Antibody Fv design against an AraC family ligand binding domain

The starting design is an antibody Fv that uses loops from both chains to sit on an AraC family ligand binding domain-containing protein from Alcaligenes faecalis. Every structure here is a computed model, and every verdict on binding is a prediction drawn from such models, with nothing measured.

Target: MPWLDASDPFPDLTDHHVLGIAARLAQHDSGLHQHPWGQILYTHSGCITVTLDQQLCLLPPGRLIWIPALLPHQAQMSEQVDYRSVYLDPTHYP

Starting design: VH: EVQLVESGGGLVQPGGSLRLSCAASGFSIRLSNMHWVRQAPGKGLEWVGALISPTVTEYNSNLKSRFTISRDTSKNTVYLQMNSLRAEDTAVYYCARDKLFLIGLEIAYWGQGTLVTVSS VL: DIQMTQSPSSLSASVGDRVTITCRASESISYNLSWYQQKPGKAPKLLIYNVNSLLSGVPSRFSGSGSGTDFTLTISSLQPEDFATYYCKQRYYNKDTFGQGTKVEIK

Predicted starting complex, target first:
Amino acid sequence: MPWLDASDPFPDLTDHHVLGIAARLAQHDSGLHQHPWGQILYTHSGCITVTLDQQLCLLPPGRLIWIPALLPHQAQMSEQVDYRSVYLDPTHYP
Amino acid sequence: EVQLVESGGGLVQPGGSLRLSCAASGFSIRLSNMHWVRQAPGKGLEWVGALISPTVTEYNSNLKSRFTISRDTSKNTVYLQMNSLRAEDTAVYYCARDKLFLIGLEIAYWGQGTLVTVSS
Amino acid sequence: DIQMTQSPSSLSASVGDRVTITCRASESISYNLSWYQQKPGKAPKLLIYNVNSLLSGVPSRFSGSGSGTDFTLTISSLQPEDFATYYCKQRYYNKDTFGQGTKVEIK
């Protein structure tokens, strides 16, 4: 499973059924969005504020959150975080 | 290589209907957010809508009542159904696809467009 | 829907000029702003996402800045291939809105 940063071309999820992304980020807001794949979201450092279905969750280091496919969500970070996401084909990983 | 090829454009009378097709290759539309964007001659870009899944769609509020986006995954094809067409719907219609970037999604792949002309 | 207003609607410039295009959102969109380039007869091409992130292959003379409601695209030294129409676009509430475009013409 490859880990990619923001400057790399990202492979299509359909080629791998799973895709990992790692980056250091600051002062970011994803906006409210949704996508057809599932997502595991966590950090190695820093906290992310995650809005899921209108509920606010704080995500400190050492915790992860599962975001099912098609679920509207928003991730916000006001300080530097060591961001990690794993995107999953829901057909392959129900 | 990602490719998007629109078809089905042409001349149609006001009040008529038309279905556009977007044949996709190099990726599966099942795991893609797909968009339609139009551009009237000499005018700017106007987002028509997006399809995330068969049950999850979003539309430009002004077009929602007349336009429907659907797909056929077995043909890897997205459709735009346009009803009750008006002269102001005359435009080049582009099919587009989101690309996953670090934290989000953004339209990065475009077809070459198909021209729809609504005229008596 | 969130409205995006670009300024100016057109401009004339010479090769080597610094060009600045602005985009204003009708409400805060945080950092959810992208810039597109379109040449006549061609589909638009994504240049910048997330305000200031350049796509691979986009020349470093392009830069973006801003947050909230006010955003700027800058071309530090205009090149012949940069004469085109530029659009901003937002996606904050799962719906996209383009600005009306800015045509950059040769002087």
């Amino acid at each position: 499973m490859p880990w990619l940063d923001a400057s790399d071309p990202f492979p299509d999820l359909t080629d791998h059924h799973v895709l990992g992304i790692a980056a250091r980020l600051a002062q970011h807001d994803s906006g409210l969005h949704q996508h057809p794949w599932g997502q595991i979201l966590y950090t190695h450092s820093g906290c992310i504020t995650v809005t899921l279905d209108q509920q606010l969750c704080l995500l400190p280091p050492g915790r992860l959150i599962w975001i099912p496919a098609l679920l509207p969500h928003q991730a916000q970070m006001s300080e530097q975080v060591d961001y990690r996401s794993v995107y999953l084909d829901p057909t392959h990983y129900p | 290589e990602v490719q998007l090829v629109e078809s089905g454009g042409g001349l149609v009378q006001p009040g008529g209907s038309l279905r556009l097709s977007c044949a996709a290759s190099g990726f599966s539309i099942r795991l893609s957010n797909m968009h339609w964007v139009r551009q009237a001659p000499g005018k700017g870009l106007e987002w028509v809508g997006a399809l995330i899944s068969p049950t999850v769609t979003e539309y430009n509020s002004n077009l929602k009542s007349r336009f429907t986006i659907s797909r056929d995954t077995s043909k890897n094809t997205v459709y735009l159904q346009m009803n009750s067409l008006r002269a102001e719907d005359t435009a080049v219609y582009y099919c587009a696809r989101d690309k996953l970037f670090l934290i989000g999604l953004e339209i990065a792949y475009w077809g070459q467009g198909t021209l729809v002309t609504v005229s008596s | 829907d969130i409205q995006m207003t670009q300024s100016p609607s057109s401009l004339s410039a010479s090769v080597g000029d610094r060009v600045t295009i602005t985009c204003r959102a009708s409400e805060s969109i945080s950092y959810n702003l992208s810039w597109y380039q379109q040449k006549p007869g061609k589909a638009p091409k994504l240049l910048i996402y997330n305000v200031n992130s350049l796509l691979s292959g986009v020349p470093s003379r392009f830069s973006g800045s801003g947050s909230g409601t006010d955003f700027t695209l800058t071309i530090s030294s205009l090149q012949p291939e940069d004469f085109a129409t530029y659009y901003c676009k937002q996606r904050y509430y799962n719906k996209d809105t383009f600005g009306q475009g800015t045509k950059v013409e040769i002087k």

Binder residues carry H: for the heavy chain or L: for the light chain, and target residues have no prefix. Numbering is sequential along each chain and follows no antibody scheme.

In CDR-H1, H:R30 forms a salt bridge with D89, and H:N33 hydrogen bonds to the backbone of Q34. CDR-H2 rests against H35, P36 and L70. CDR-H3 spreads the aliphatic side chains H:L100, H:L102, H:I103 and H:L105 over a surface that includes F10, L25, H28, W37 and Y87. The light chain hydrogen bonds along the target loop from D29 to L32. Each round mutates the parent, meaning the best design so far, and is compared with it.

Round 1 tests H:L31H, at a CDR-H1 leucine that lies against L13 and D89. With this mutation, predicted binding gets far worse, and the parent stays. The model cannot place the histidine with confidence, so its contacts offer no explanation. One possibility is that a flat, polar ring fits poorly where a branched hydrocarbon sat.

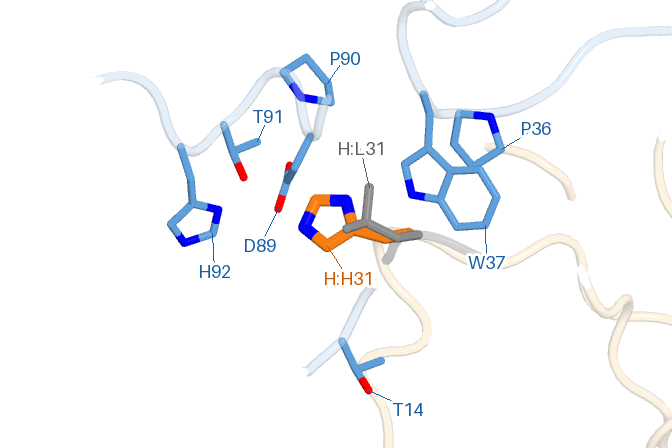
H:L31H is shown near P36, W37 and D89, with the old side chain gray, the new one orange and target residues blue. The close-ups each come from a single predicted structure, whose polar contacts are dashed; only those that persist from model to model count as bonds in the text.

Round 2 tests L:N94H. This CDR-L3 asparagine makes a backbone-to-backbone hydrogen bond with L32 and touches H33. The mutation leaves predicted affinity about the same and is not adopted. The histidine lies against L32, Q34 and P72 without the backbone bond, so the new packing may roughly offset what is lost.

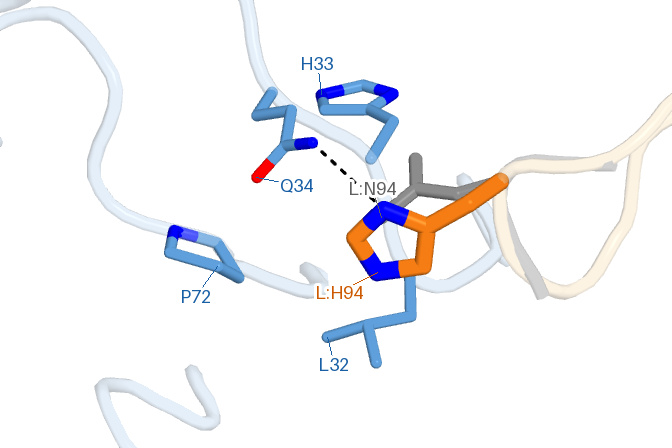
L:N94H is shown with L32, H33, Q34 and P72.

Round 3 tests H:L102G/L:Y93D. H:L102 in CDR-H3 contacts A6, A23 and L25, while L:Y93 only grazes L32. The variant is predicted to be strongly affinity-enhancing and becomes the parent. H:G102 makes a backbone-to-backbone hydrogen bond with A6, and L:D93 remains peripheral. Nearby, H:I103 leaves L25 for D29 and A75, and L:Y31 reaches H28. Glycine's flexibility and lack of a side chain may let CDR-H3 settle more closely, although neither mutation is tested alone.

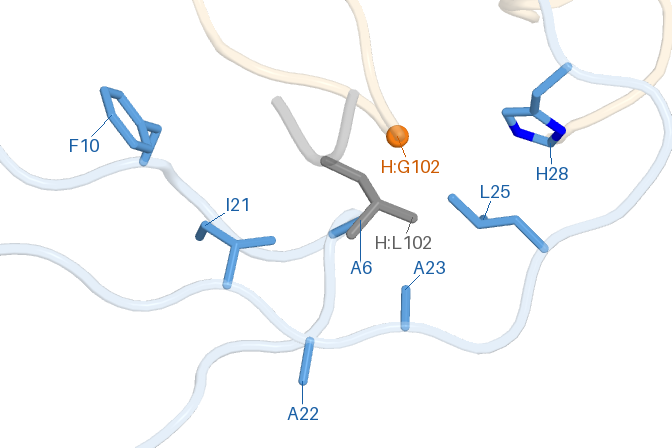
H:L102G is shown with A6, A23, L25 and neighboring target residues.

Round 4 tests H:E58N/H:F101L/L:S53N. H:E58 has no consistent target contact, H:F101 brushes A6, and L:S53 brushes H28. Predicted binding gets better, and all three mutations are carried forward. The new residues are also marginal, with H:N58 near Q34, H:L101 near A6 and L:N53 near H28, while L:N50 loses hydrogen bonds to Q27 and H28. The contacts do not explain the gain or show which mutation supplies it.

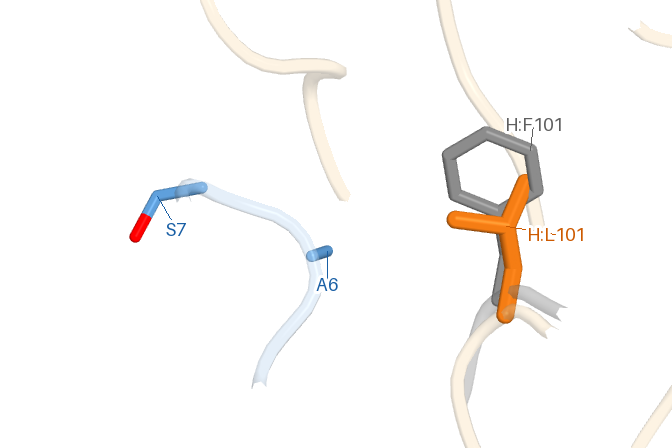
H:F101L is shown beside A6 and S7.

Round 5 tests H:R30T/H:L100I/H:G104R. H:R30 has the salt bridge to D89 and a hydrogen bond to T91, H:L100 contacts F10, L13 and Y87, and H:G104 sits lightly by S30 and H33. Together the mutations lower predicted affinity sharply, so they are dropped. H:T30 only skims P36, and H:I100 contacts W37 and Y87. H:R104 bonds to the D29 backbone, while L:N32 loses its own bond there. The missing salt bridge is a plausible cost, as is a long side chain replacing glycine, but the effects cannot be separated.

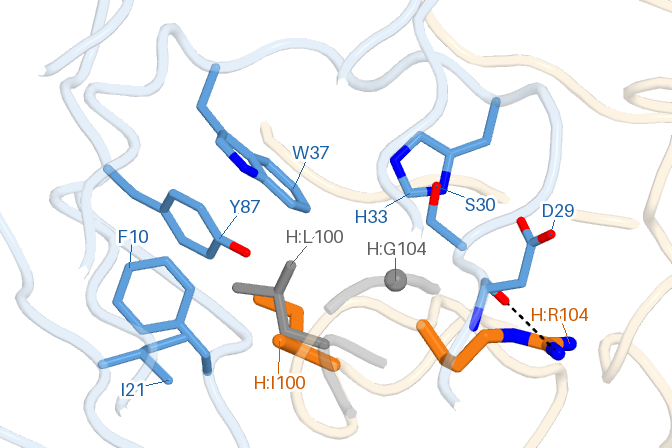
H:L100I/H:G104R is shown with F10, D29, S30, W37 and Y87.

Round 6 tests L:Y92Q/L:N94I. Both original residues make backbone hydrogen bonds with L32. L:Y92 also rests on D29, and L:N94 touches L32 and H33 and hydrogen bonds to Q34. The pair is predicted to reduce affinity and is not kept. The backbone bonds survive, but L:Q92 lacks the D29 contact, and L:I94 touches Q34 with a side chain that cannot hydrogen bond. L:N32 also trades its bonds to D29 and S30 for one to G31. Backbone pairing alone seems insufficient to hold this loop as the parent does.

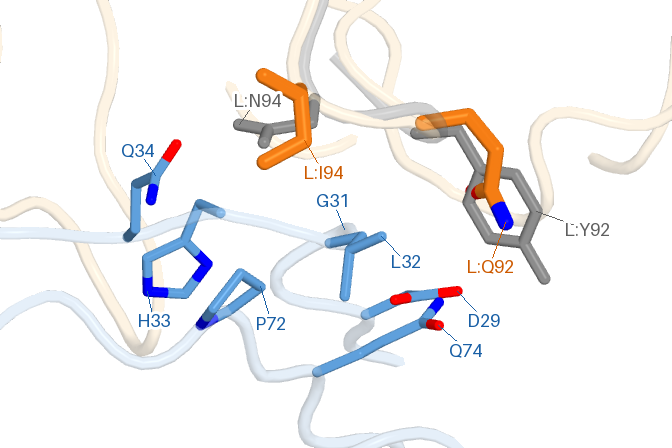
L:Y92Q/L:N94I is shown with D29, L32, H33 and Q34.

Round 7 tests L:Y31S, at a CDR-L1 tyrosine that covers Q27, H28 and D29. Predicted binding gets worse, and the tyrosine stays. The serine makes no lasting contact, and H:I103 loses D29, A75 and M77. The broad ring probably both covers the target loop and helps position the neighboring CDR-H3, which serine is too small to do.

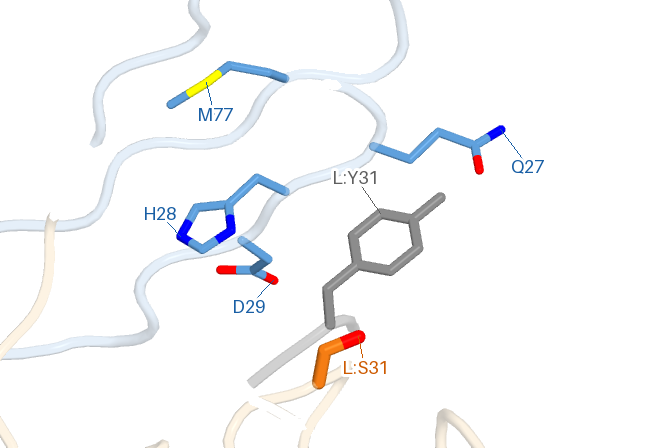
L:Y31S is shown with Q27, H28, D29 and M77.

Round 8 tests H:S32P, at a serine in light contact with T14 and P36. The mutation lowers predicted affinity and is set aside. The proline reaches F10, and H:R97 and H:Y109 gain polar contacts with D8. However, H:L31 loses P36, D89 and its backbone hydrogen bond to W37. Proline restricts the backbone, and it likely pulls its neighbor out of a more valuable position.

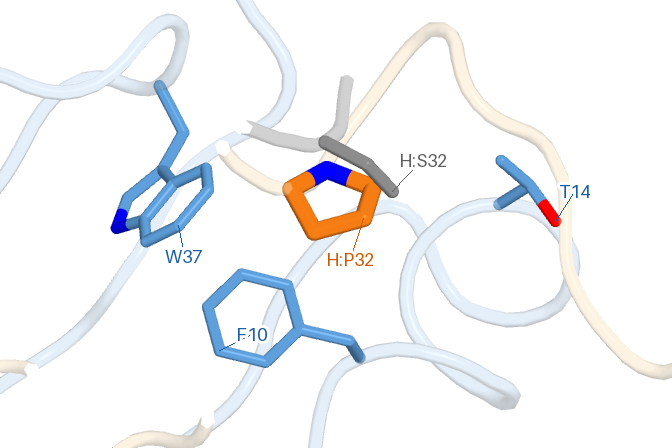
H:S32P is shown with F10, T14 and W37.

Round 9 tests H:I103L. The isoleucine contacts H28, D29, S30, A75, M77 and Y83. This variant is predicted to enhance affinity and becomes the parent. The leucine keeps A75, M77 and Y83, reaches L41, and forms backbone hydrogen bonds to H28 and H33. L:N50 also regains its bond to H28. Leucine is the same size as isoleucine but branches one carbon farther from the backbone, which probably lets it reach deeper into this hydrophobic pocket while the main chain meets the histidines.

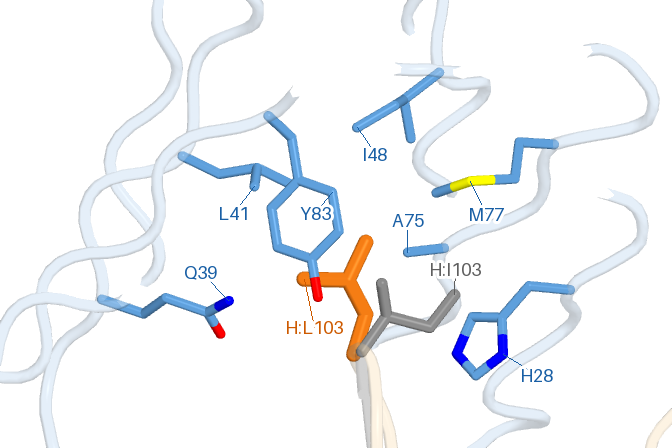
H:I103L is shown with H28, L41, A75, M77 and Y83.

Round 10 tests H:L103Y/L:N32H. H:L103 occupies the pocket of L41, A75, M77 and Y83, and L:N32 hydrogen bonds to the backbone of D29 and S30. Predicted binding gets much worse, and the parent is unchanged. H:Y103 lies outside the pocket, against A6, I21, A23, L25 and H28, without leucine's backbone bonds. L:H32 keeps the asparagine's bonds and adds G31, though L:S30 loses its bond to D29. A tyrosine too large for the pocket is the likelier cause, but the histidine may contribute.

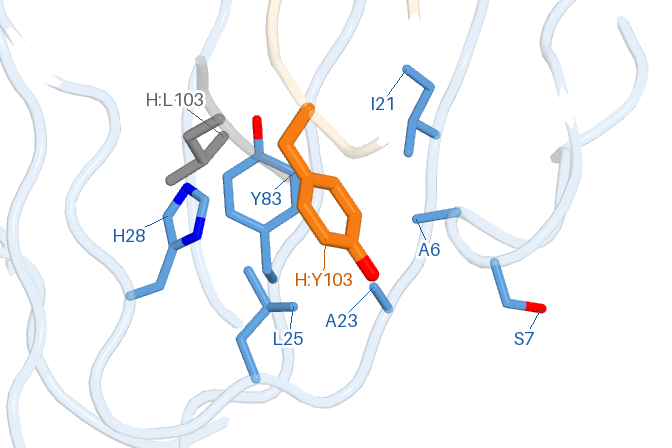
H:L103Y is shown with I21, A23, L25, H28 and Y83.

Round 11 tests H:G104N/L:Y92V. H:G104 lies just within reach of H28, S30 and H33, while L:Y92 rests on D29 and pairs with the L32 backbone. These mutations greatly lower predicted affinity, and neither is retained. H:N104 bonds to the D29 backbone, but H:L103 loses L41 and its bonds to H28 and H33. L:V92, like glutamine before it, keeps the backbone pairing and loses D29. A side chain at H:104 may unseat the adjacent leucine, compounding the loss of the tyrosine ring.

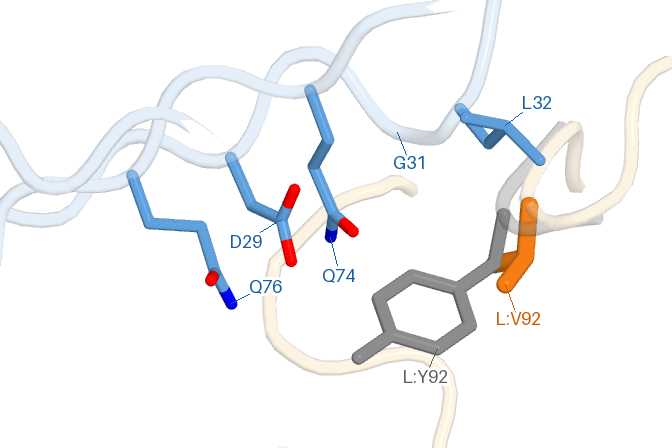
L:Y92V is shown with D29, G31, L32 and Q74.

Round 12 tests H:L100Y/H:L103R. H:L100 touches I21 and Y87, and H:L103 fills its pocket with backbone bonds to H28 and H33. The variant is predicted to reduce affinity by a wide margin and is discarded. H:Y100 spreads over F10, H35, W37 and Y87. H:R103 keeps the H28 bond but lies against L25 and H28, leaving the pocket. Burying a charge among hydrophobic residues is costly, which probably explains that move, though the tyrosine's share of the loss is unknown.

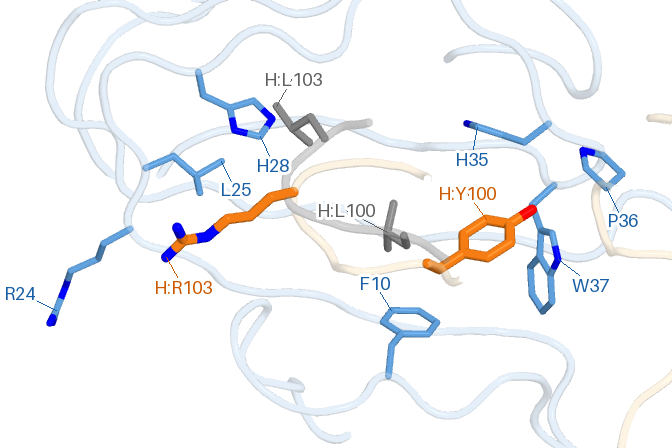
H:L100Y/H:L103R is shown with F10, L25, H28, H35 and W37.

Round 13 tests H:N33T, at the asparagine that hydrogen bonds to the Q34 backbone. Binding is predicted to get worse, so the asparagine remains. The threonine makes only glancing contact with Q34 and P36. It is polar too, but its shorter side chain apparently cannot reach the backbone as the amide does.

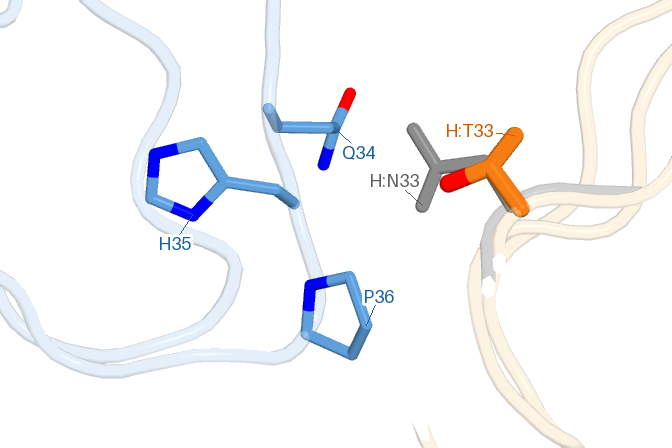
H:N33T is shown with Q34, H35 and P36.

Round 14 tests H:L103T/H:G104A, changing the leucine that reaches L41, A75, M77 and Y83 and the glycine that skims H28, S30 and H33. The pair lowers predicted affinity and is not carried forward. H:T103 hydrogen bonds to H28 and still touches Y83, but loses the rest of the pocket and the H33 bond. H:A104 has the same faint contacts as glycine. Threonine is probably too short and polar to fill the space, although a cost from alanine cannot be excluded.

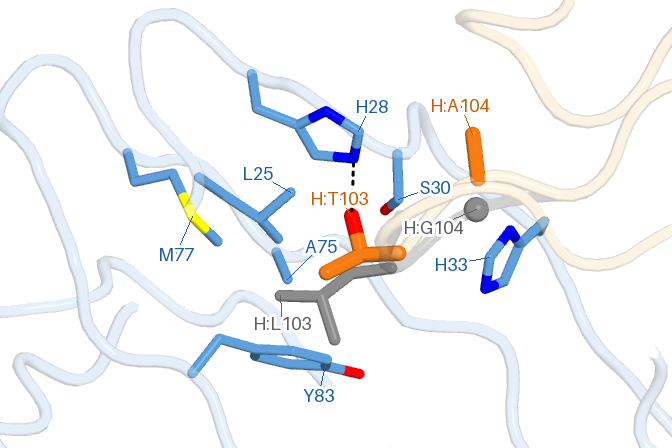
H:L103T/H:G104A is shown with H28, H33, A75, M77 and Y83.

Round 15 tests H:L105N, at a leucine lying against H33 and H35. This is predicted to be an affinity-reducing change, and the parent stands. The asparagine sits only loosely by H33, Q34 and H35, and H:L103 loses L41 and its H33 bond. Although histidines are polar, their ring faces seem to suit a hydrocarbon partner here, and that packing may also steady H:L103.

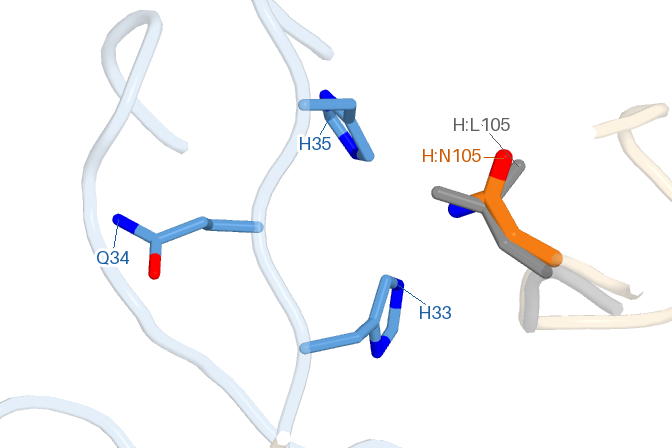
H:L105N is shown with H33, Q34 and H35.

Round 16 tests H:K99T/H:L100P. H:K99 forms a salt bridge with D8 and a hydrogen bond to the F10 backbone, and H:L100 touches I21 and Y87. Predicted binding gets worse, and both mutations are left out. H:T99 keeps the F10 bond and touches P9 but has no charge for D8. H:P100 adds contacts with F10 and W37, yet H:L103 again loses L41 and its H33 bond. The lost salt bridge, a loop reshaped by proline, or both may outweigh the extra packing.

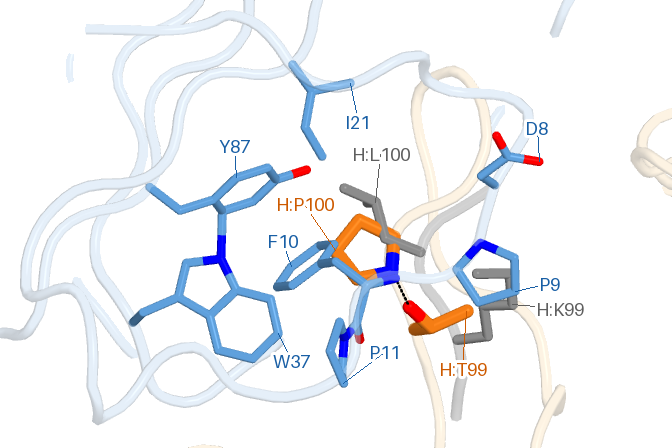
H:K99T/H:L100P is shown with D8, P9, F10, I21, W37 and Y87.

The best design overall is the one from round 9, carrying H:E58N/H:F101L/H:L102G/H:I103L/L:S53N/L:Y93D. It is predicted to bind far better than the starting design, and its interface is modeled with confidence.

Final design: VH: EVQLVESGGGLVQPGGSLRLSCAASGFSIRLSNMHWVRQAPGKGLEWVGALISPTVTNYNSNLKSRFTISRDTSKNTVYLQMNSLRAEDTAVYYCARDKLLGLGLEIAYWGQGTLVTVSS VL: DIQMTQSPSSLSASVGDRVTITCRASESISYNLSWYQQKPGKAPKLLIYNVNNLLSGVPSRFSGSGSGTDFTLTISSLQPEDFATYYCKQRYDNKDTFGQGTKVEIK

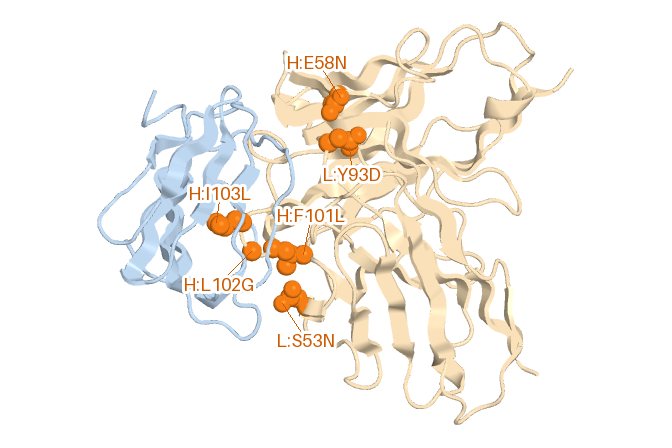
The whole final complex is shown with the target pale blue, the binder pale orange and side chains that differ from the start as orange spheres.

Against this target, the predictions favor a CDR-H3 that seats leucine at H:103 in the pocket of L41, A75, M77 and Y83, with its backbone bonded to H28 and H33. Isoleucine does less well there, and variants with tyrosine, arginine or threonine all lose ground. Around that anchor they favor hydrophobic leucine at H:105 against H33 and H35. Glycine at H:102 and H:104 and leucine at H:100 also belong to the favored loop, though these positions are changed only in combination with others.

Outside the pocket, the predictions favor leucine at H:31 beside P36 and W37, an amide at H:33 that reaches the Q34 backbone, and a large aromatic ring at L:31 over Q27 to D29. With less certainty, they favor tyrosine at L:92 against D29 and positive side chains at H:30 and H:99 facing D89 and D8. L:94 tolerates either asparagine or histidine. The changes to avoid are proline at H:32, polar replacements for the leucines at H:31 and H:105, and mutations that add local contacts while pulling H:L31 or H:L103 out of place.